# Side-chain preferences of a minibinder against a BrnT family toxin

The surface covered by the binder comprised a helix near the C terminus of a bacterial BrnT family toxin, the tail following that helix, and neighboring strand and loop residues. Mutants of a 91-residue minibinder were each compared with the parent sequence, meaning the best design at that point. All effects on binding were estimated from modeled structures, and neither the structures nor the effects were tested experimentally.

Target sequence: MEFTWTNSKRRSNRAKHGLDFADAEQVFAGPTLTREDARVDYDEQRFNTTGLLGVQVVVITHTESEDCIHVISMRKAEPHEIEGFFSYL

Starting binder sequence: MEFYLNIFGQLLEGFVEGDPETRKDIIKQLSLFTKKVARVVVGKEVEVDEEELARFIERLAKEVRENPGEDRRAMHRKHFDELLEKFVYNQ

This is the structural model for those sequences.
């Protein structure tokens, strides 16, 4: 599984959310809950994956192709997302 | 059970190394985690008193800090069994 992103998105996400896309592989290596983002404005199918970066519950927005995950954003999970993550496990 | 043991170990290590705010967040996460494990293991909802859980986890963290030469995986397994005994099986 390869992980890709644009460098401009990586920099802006780090500035905005304090999280680095390079850590996404660690999140996907652990327990995750993935949901398709069904918003009508997308050209490509997008997913939201909730998982753990250390002890921080995070949400990663990404697309997928054969053996590649393209990371779009990475942020801290909201309280209801944390509850959902642990309830689903 | 290795799946849940891995998660428990990760949260306990975070508690051992964390600042007071991080520890507080981890107790809330461990409360949710314990309720999920109870549903899996005994098939019902349990109540988890966060103050009691915090005191329990603080005791485990002290044991981790005082035994740096011990096998961490074995300690996590022992500690996870103790969590189950206290908060899951005794309901």
């Amino acid at each position: 599984m390869e992980f890709t992103w644009t460098n401009s998105k990586r920099r802006s996400n780090r500035a905005k959310h304090g999280l680095d896309f390079a850590d996404a592989e660690q999140v996907f290596a652990g327990p995750t809950l993935t949901r398709e983002d069904a918003r009508v404005d997308y050209d490509e199918q997008r997913f939201n994956t909730t998982g753990l970066l250390g002890v921080q519950v995070v949400v990663i927005t990404h697309t997928e192709s054969e053996d590649c995950i393209h990371v779009i954003s990475m942020r801290k999970a909201e309280p209801h997302e944390i509850e959902g993550f642990f309830s689903y496990l | 059970m290795e799946f849940y043991l891995n998660i428990f170990g990760q949260l306990l290590e975070g508690f051992v190394e964390g600042d007071p705010e991080t520890r507080k967040d981890i107790i809330k996460q461990l409360s949710l985690f314990t309720k999920k494990v109870a549903r899996v293991v005994v098939g019902k909802e349990v109540e988890v008193d966060e103050e009691e859980l915090a005191r329990f986890i603080e005791r485990l963290a002290k044991e981790v800090r005082e035994n740096p030469g011990e096998d961490r995986r074995a300690m996590h397994r022992k500690h996870f069994d103790e969590l189950l005994e206290k908060f899951v099986y005794n309901q």

## 1. F3->M

The mutation F3->M lay in helix 1 of the starting binder, which could not be placed reliably enough to assign contacts to F3. The predicted effect was strongly positive, and the mutant became the parent sequence. M3 only grazed target P31 and L89, so its contacts did not explain the gain. Possibly the flexible methionine let the helix settle where a rigid ring had not.

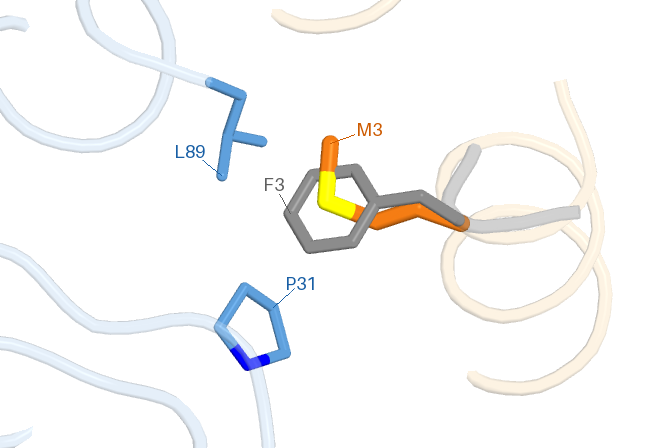
F3->M is shown with the old side chain in gray, the new one in orange, and target P31 and L89 in blue. In every panel, a dashed line is a polar contact in that particular model; the description keeps to bonds found in a majority of the models.

## 2. I26->K and K36->M

In helix 2, I26->K replaced a residue resting on target V55, while K36->M replaced one that lay against target S87 and L89 and hydrogen-bonded to their backbone. Together they were predicted to impair binding severely, and no reliable complex emerged. A charge beside valine or the loss of the lysine's amino group could have been responsible, but the two were not separated.

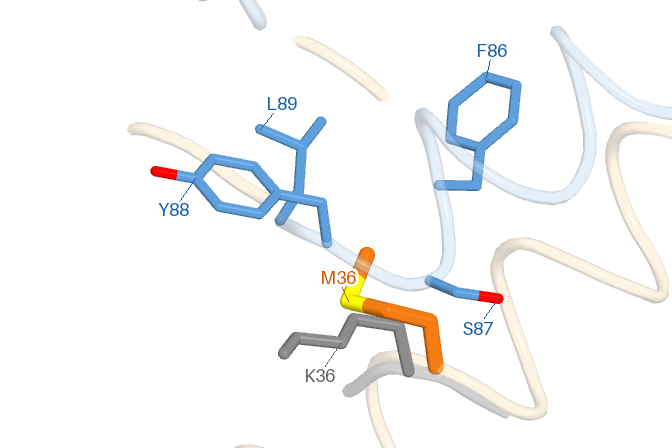
K36->M is shown beside target F86, S87, Y88 and L89.

## 3. Y4->V

Y4->V removed a helix 1 tyrosine that contacted target L89 and hydrogen-bonded to its backbone. It was predicted to be highly deleterious. The binder's placement became uncertain, plausibly because valine has neither the reach nor the hydroxyl of tyrosine.

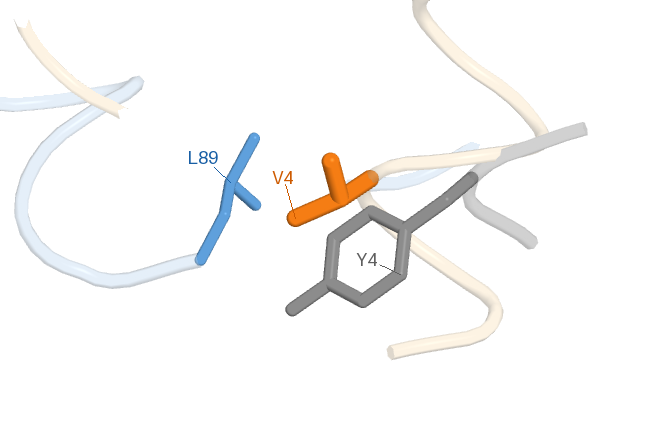
Y4->V appears next to target L89.

## 4. Q10->F

Binder Q10, in helix 1, touched target G54 and formed a hydrogen bond with its backbone. For Q10->F, the predicted effect was strongly negative. No dependable binding mode remained, suggesting that a bulky nonpolar ring could not stand in for an amide at this loop.

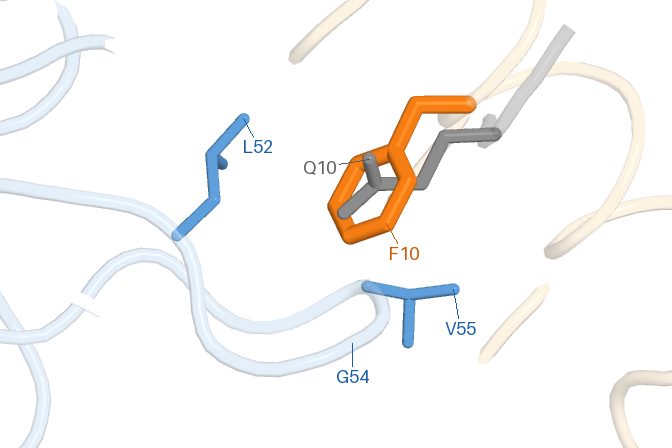
Q10->F is drawn with target L52, G54 and V55.

## 5. I7->T

I7->T altered a helix 1 residue nestled against target P31 and L89. A large impairment of binding was predicted, and the new contacts could not be assigned. Threonine keeps the branching of isoleucine but is smaller and polar, probably a poor match for two hydrophobic partners.

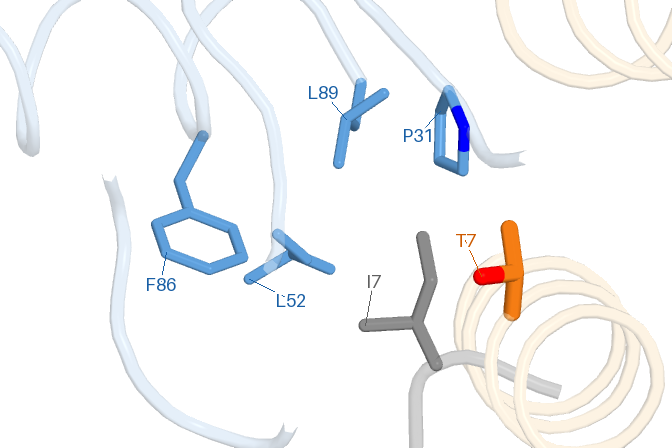
I7->T is shown among target P31, L52, F86 and L89.

## 6. K36->V

K36->V replaced only the lysine bonded to the backbone of target S87 and L89. The mutation was predicted to be strongly deleterious. V36 touched target E83, F86 and S87 but made neither hydrogen bond. Among other shifts, binder Y4 moved its backbone bond from target L89 to F86, and binder I7 left target P31. The lysine therefore seemed to help hold the binder in register with the target's tail.

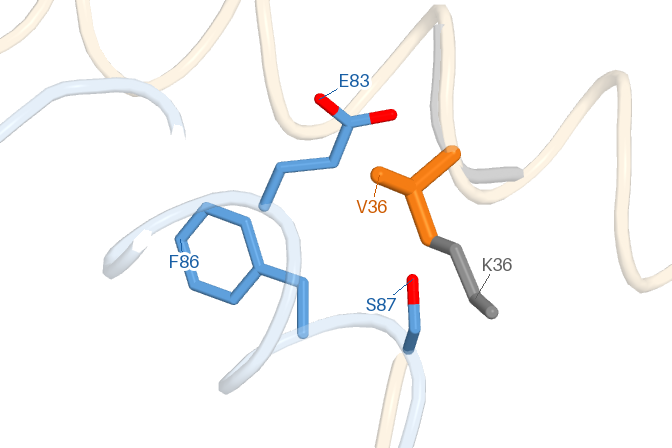
K36->V is shown with target E83, F86 and S87, the old binder overlaid on the new pose.

## 7. F33->D

The ring of binder F33, in helix 2, lay against target F86. Exchanging it through F33->D was predicted to impair binding greatly. The model gave no trustworthy arrangement, consistent with the cost of putting a short, charged carboxylate against an aromatic surface.

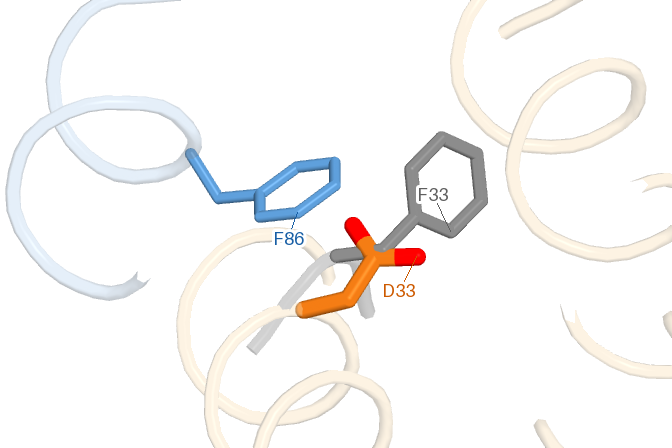
F33->D appears beside target F86.

## 8. Q29->N

Q29->N shortened a helix 2 residue that hydrogen-bonded to the backbone of target V55 and touched target F86. It was predicted to be beneficial and joined M3 in the parent sequence. N29 kept both interactions, while target F86 gained a contact with binder K36 and lost one with binder L11. A subtle repacking may have helped, although the contacts offered no clear explanation.

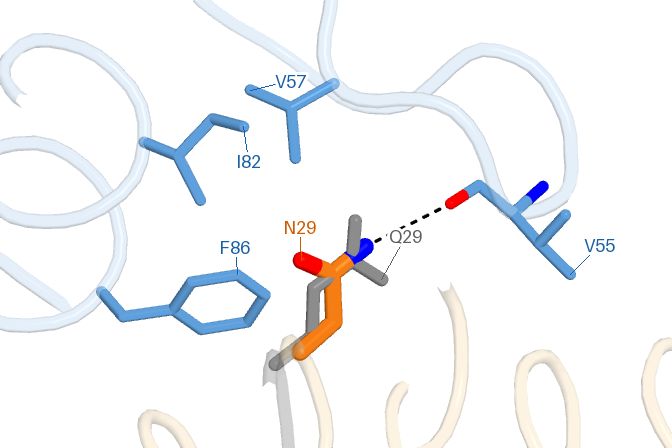
Q29->N is drawn with target V55, V57, I82 and F86.

## 9. F33->Y

F33->Y added a hydroxyl to the ring facing target F86. The mutation was predicted to be neutral and was not retained. Y33 preserved the contact, suggesting that the shared ring mattered and the hydroxyl was simply tolerated.

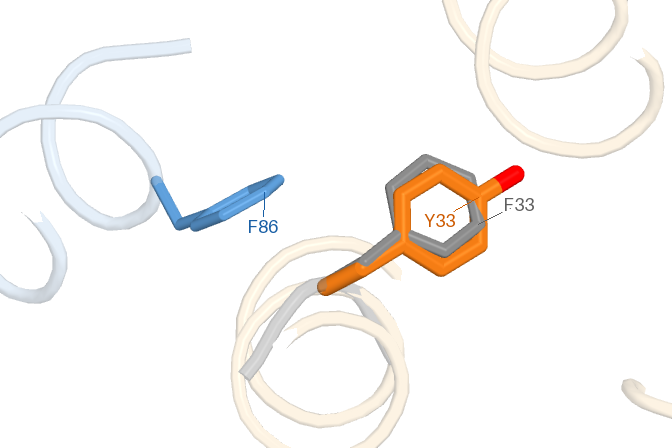
F33->Y is shown against target F86.

## 10. Q10->L and K36->T

Q10->L replaced the side chain bonded to the backbone of target G54, and K36->T the one bonded to that of target S87 and L89. Their combined predicted effect was large and negative. L10 instead touched target V55, and T36 met target F86 and S87. Binder Y4 again switched its bond to target F86, binder I7 lost target P31, and binder D25 gained a hydrogen bond to target Q56. The resemblance to K36->V suggested a similar slip, though neither mutation could be blamed alone.

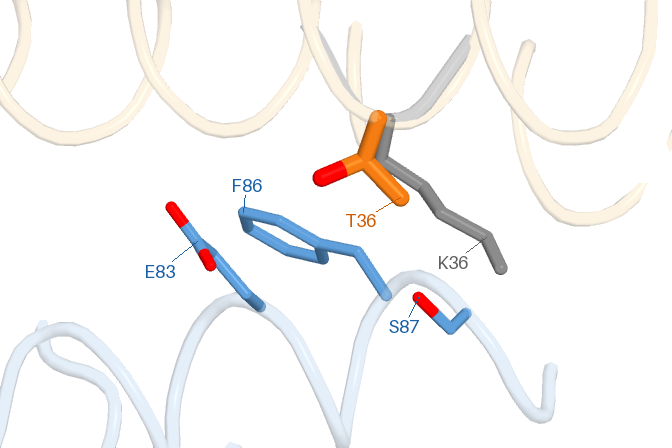
K36->T is shown with target E83, F86 and S87, the old binder superimposed on the new pose.

## 11. R39->T

Binder R39, further along helix 2, only brushed target S87. R39->T was predicted to leave binding essentially unchanged, so the parent sequence stood. T39 had no persistent target contact, implying that the arginine had contributed little.

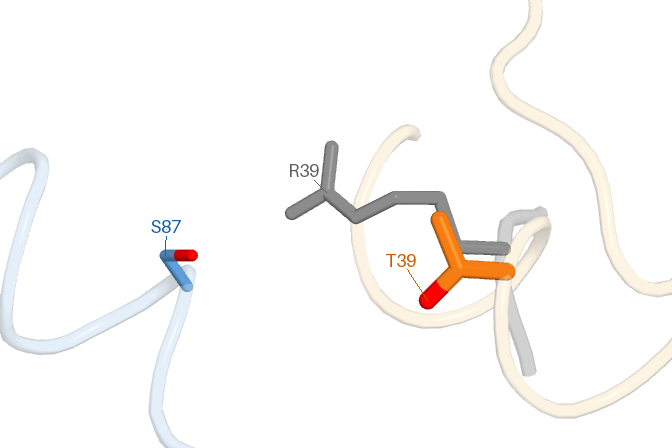
R39->T appears near target S87.

## 12. K36->Y

K36->Y put an aromatic residue where lysine had touched target F86, S87 and L89 and bonded to the backbone of the last two. This was predicted to be highly deleterious, and the binder had no reliable position. Tyrosine can donate a hydrogen bond, but its rigid ring presumably could not reproduce the geometry of lysine.

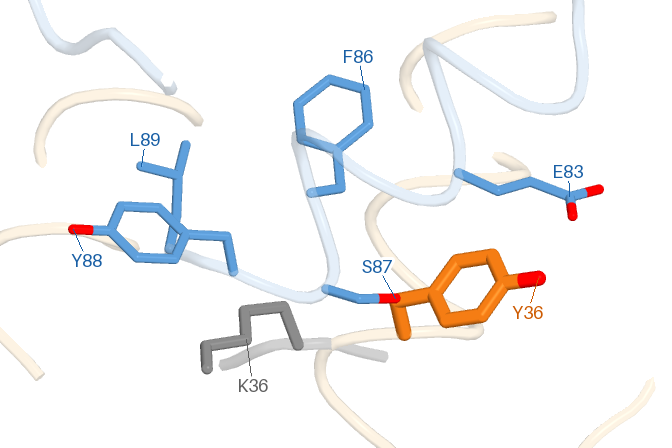
K36->Y is drawn with target E83, F86, S87, Y88 and L89.

## 13. R39->G

R39->G removed the side chain that skimmed target S87. The predicted effect was neutral, and arginine was kept. G39 made no lasting contact with the target. Tolerance of glycine, which usually destabilizes helices, supported a peripheral role for this position.

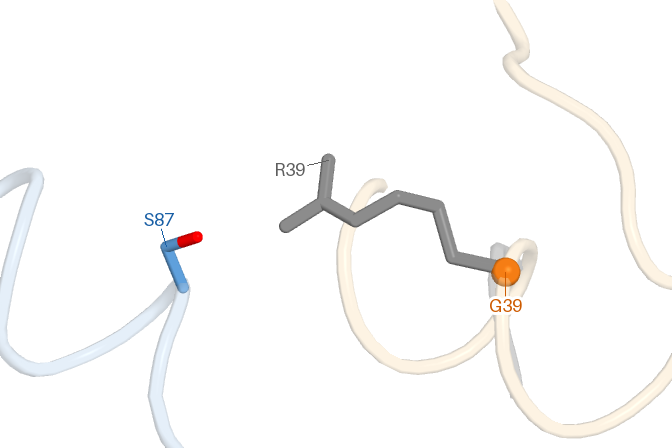
R39->G is shown near target S87.

## 14. L11->W

L11->W enlarged a helix 1 residue that rested on target V55. It was predicted to impair binding severely. No credible complex was obtained, perhaps because the indole was too large for the space leucine had occupied.

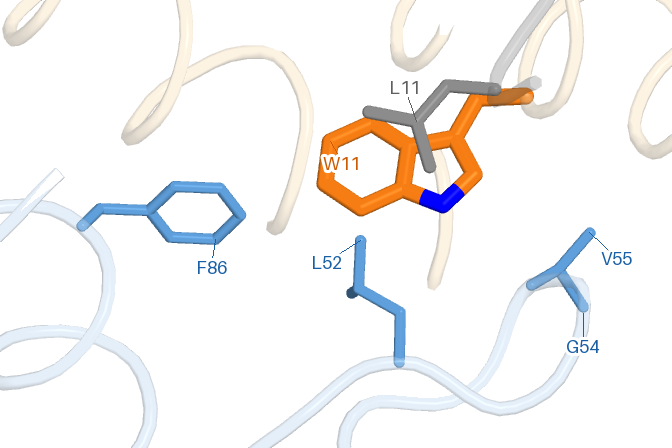
L11->W appears among target L52, G54, V55 and F86.

## 15. K36->D

K36->D reversed the charge of the residue bonded to the backbone of target S87 and L89. The predicted effect was strongly negative, with no well-defined binding mode. Aspartate is short and cannot ordinarily donate hydrogen bonds, so it probably faced the tail's backbone oxygens unfavorably.

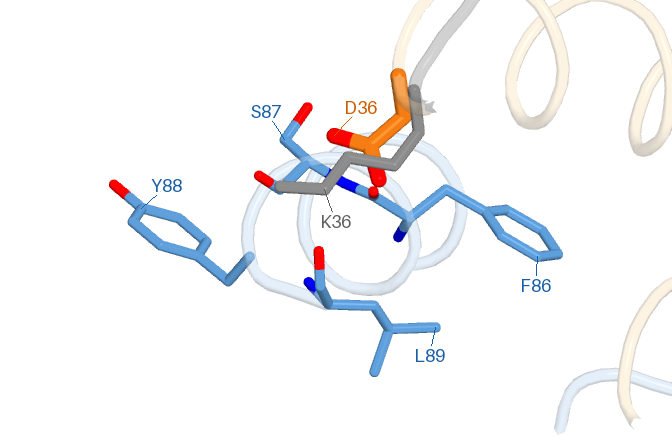
K36->D is shown beside target F86, S87, Y88 and L89.

## 16. F33->W and R39->N

F33->W enlarged the ring against target F86, while R39->N changed the marginal neighbor of target S87. The pair was predicted to be deleterious. W33 still met target F86, N39 had no stable target partner, and binder I7 lost target L89. Since other mutations at position 39 had been neutral, the bulk of tryptophan was the likelier cause, though it was not tested alone.

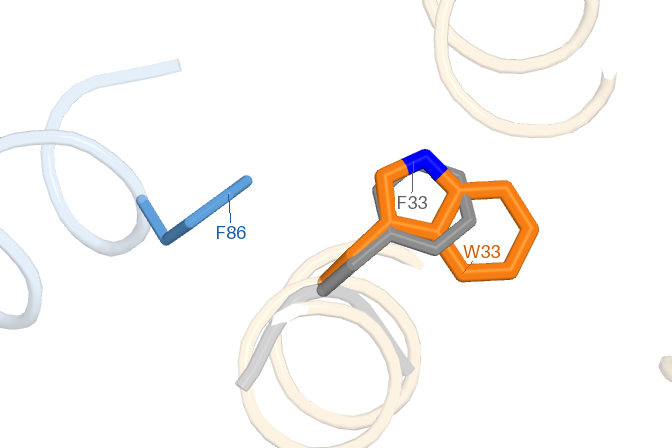
F33->W is drawn against target F86.

## 17. K28->Y and N29->F

In helix 2, K28->Y changed a residue with no regular target contact, and N29->F one that bonded to the backbone of target V55 and touched target F86. The combination was predicted to improve binding, and both mutations entered the parent sequence. Y28 hydrogen-bonded to target E83. F29 gave up the backbone bond but lay against target V57, I82 and F86, while binder K36 lost contact with target F86. Fuller coverage of this hydrophobic patch, the new polar bond, or both could have accounted for the gain.

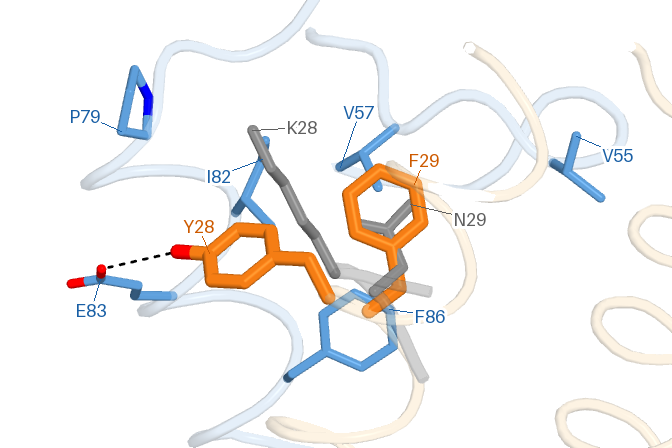
K28->Y and N29->F are shown with target V55, V57, P79, I82, E83 and F86.

## 18. F33->R

F33->R substituted a long, charged side chain for the ring adjoining target F86. Its predicted effect was negative. R33 kept that contact and bonded to the backbone of target F86 and L89, while binder R39 bonded to that of target S87 and binder L11 regained target F86. However, binder Y4 and I7 both lost target L89, and the added interactions apparently did not compensate.

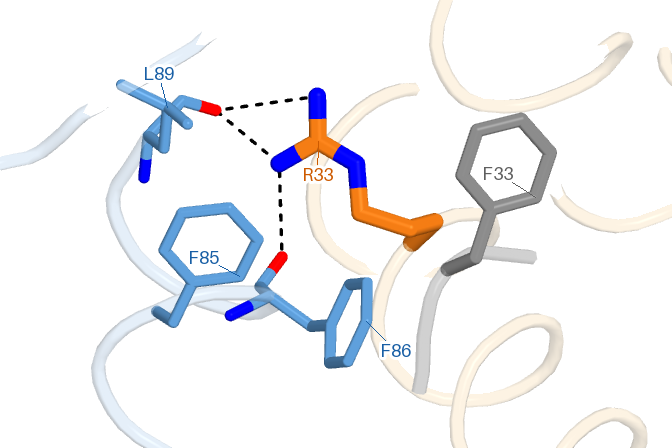
F33->R appears with target F85, F86 and L89.

## The final design and the preferences of the target

The best design was mutant 17, carrying F3->M, K28->Y and Q29->F, the last by way of asparagine. It had a confidently modeled interface and was predicted to bind far better than the starting sequence.

Final binder sequence: MEMYLNIFGQLLEGFVEGDPETRKDIIYFLSLFTKKVARVVVGKEVEVDEEELARFIERLAKEVRENPGEDRRAMHRKHFDELLEKFVYNQ

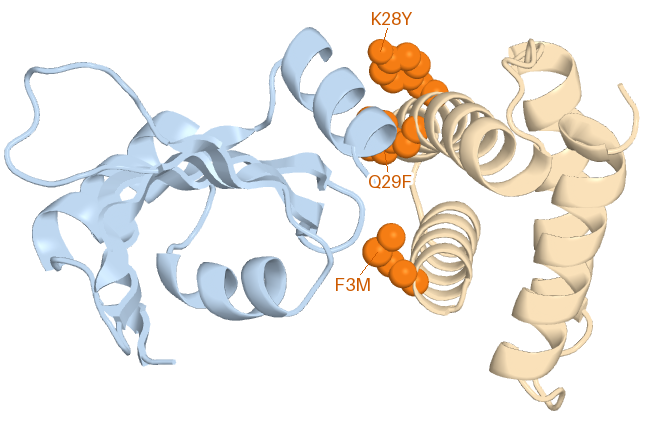
The final complex is shown with the target in pale blue, the binder in pale orange, and side chains differing from the start as orange spheres.

The predictions favored hydrophobic packing bordered by hydrogen bonds to the target's backbone. Binder M3 and I7 covered target L89, with I7 also reaching target P31, and the aliphatic binder residues L11 and I26 met target V55. Binder F29, L32 and F33 gathered around target F86, with phenylalanine or tyrosine preferred at position 33. F29 was favored together with Y28, which bonded to target E83. The preferred backbone partners were binder Y4 and K36 at the target's tail and binder Q10 at target G54.

The predictions argued against every tested replacement of binder K36, and against phenylalanine at positions 3 and 10, valine at 4, threonine at 7, tryptophan at 11 and charged residues at 33. Lysine at 26, leucine at 10 and tryptophan at 33 were disfavored only within double mutants. Binder position 39 appeared free to vary with little predicted cost.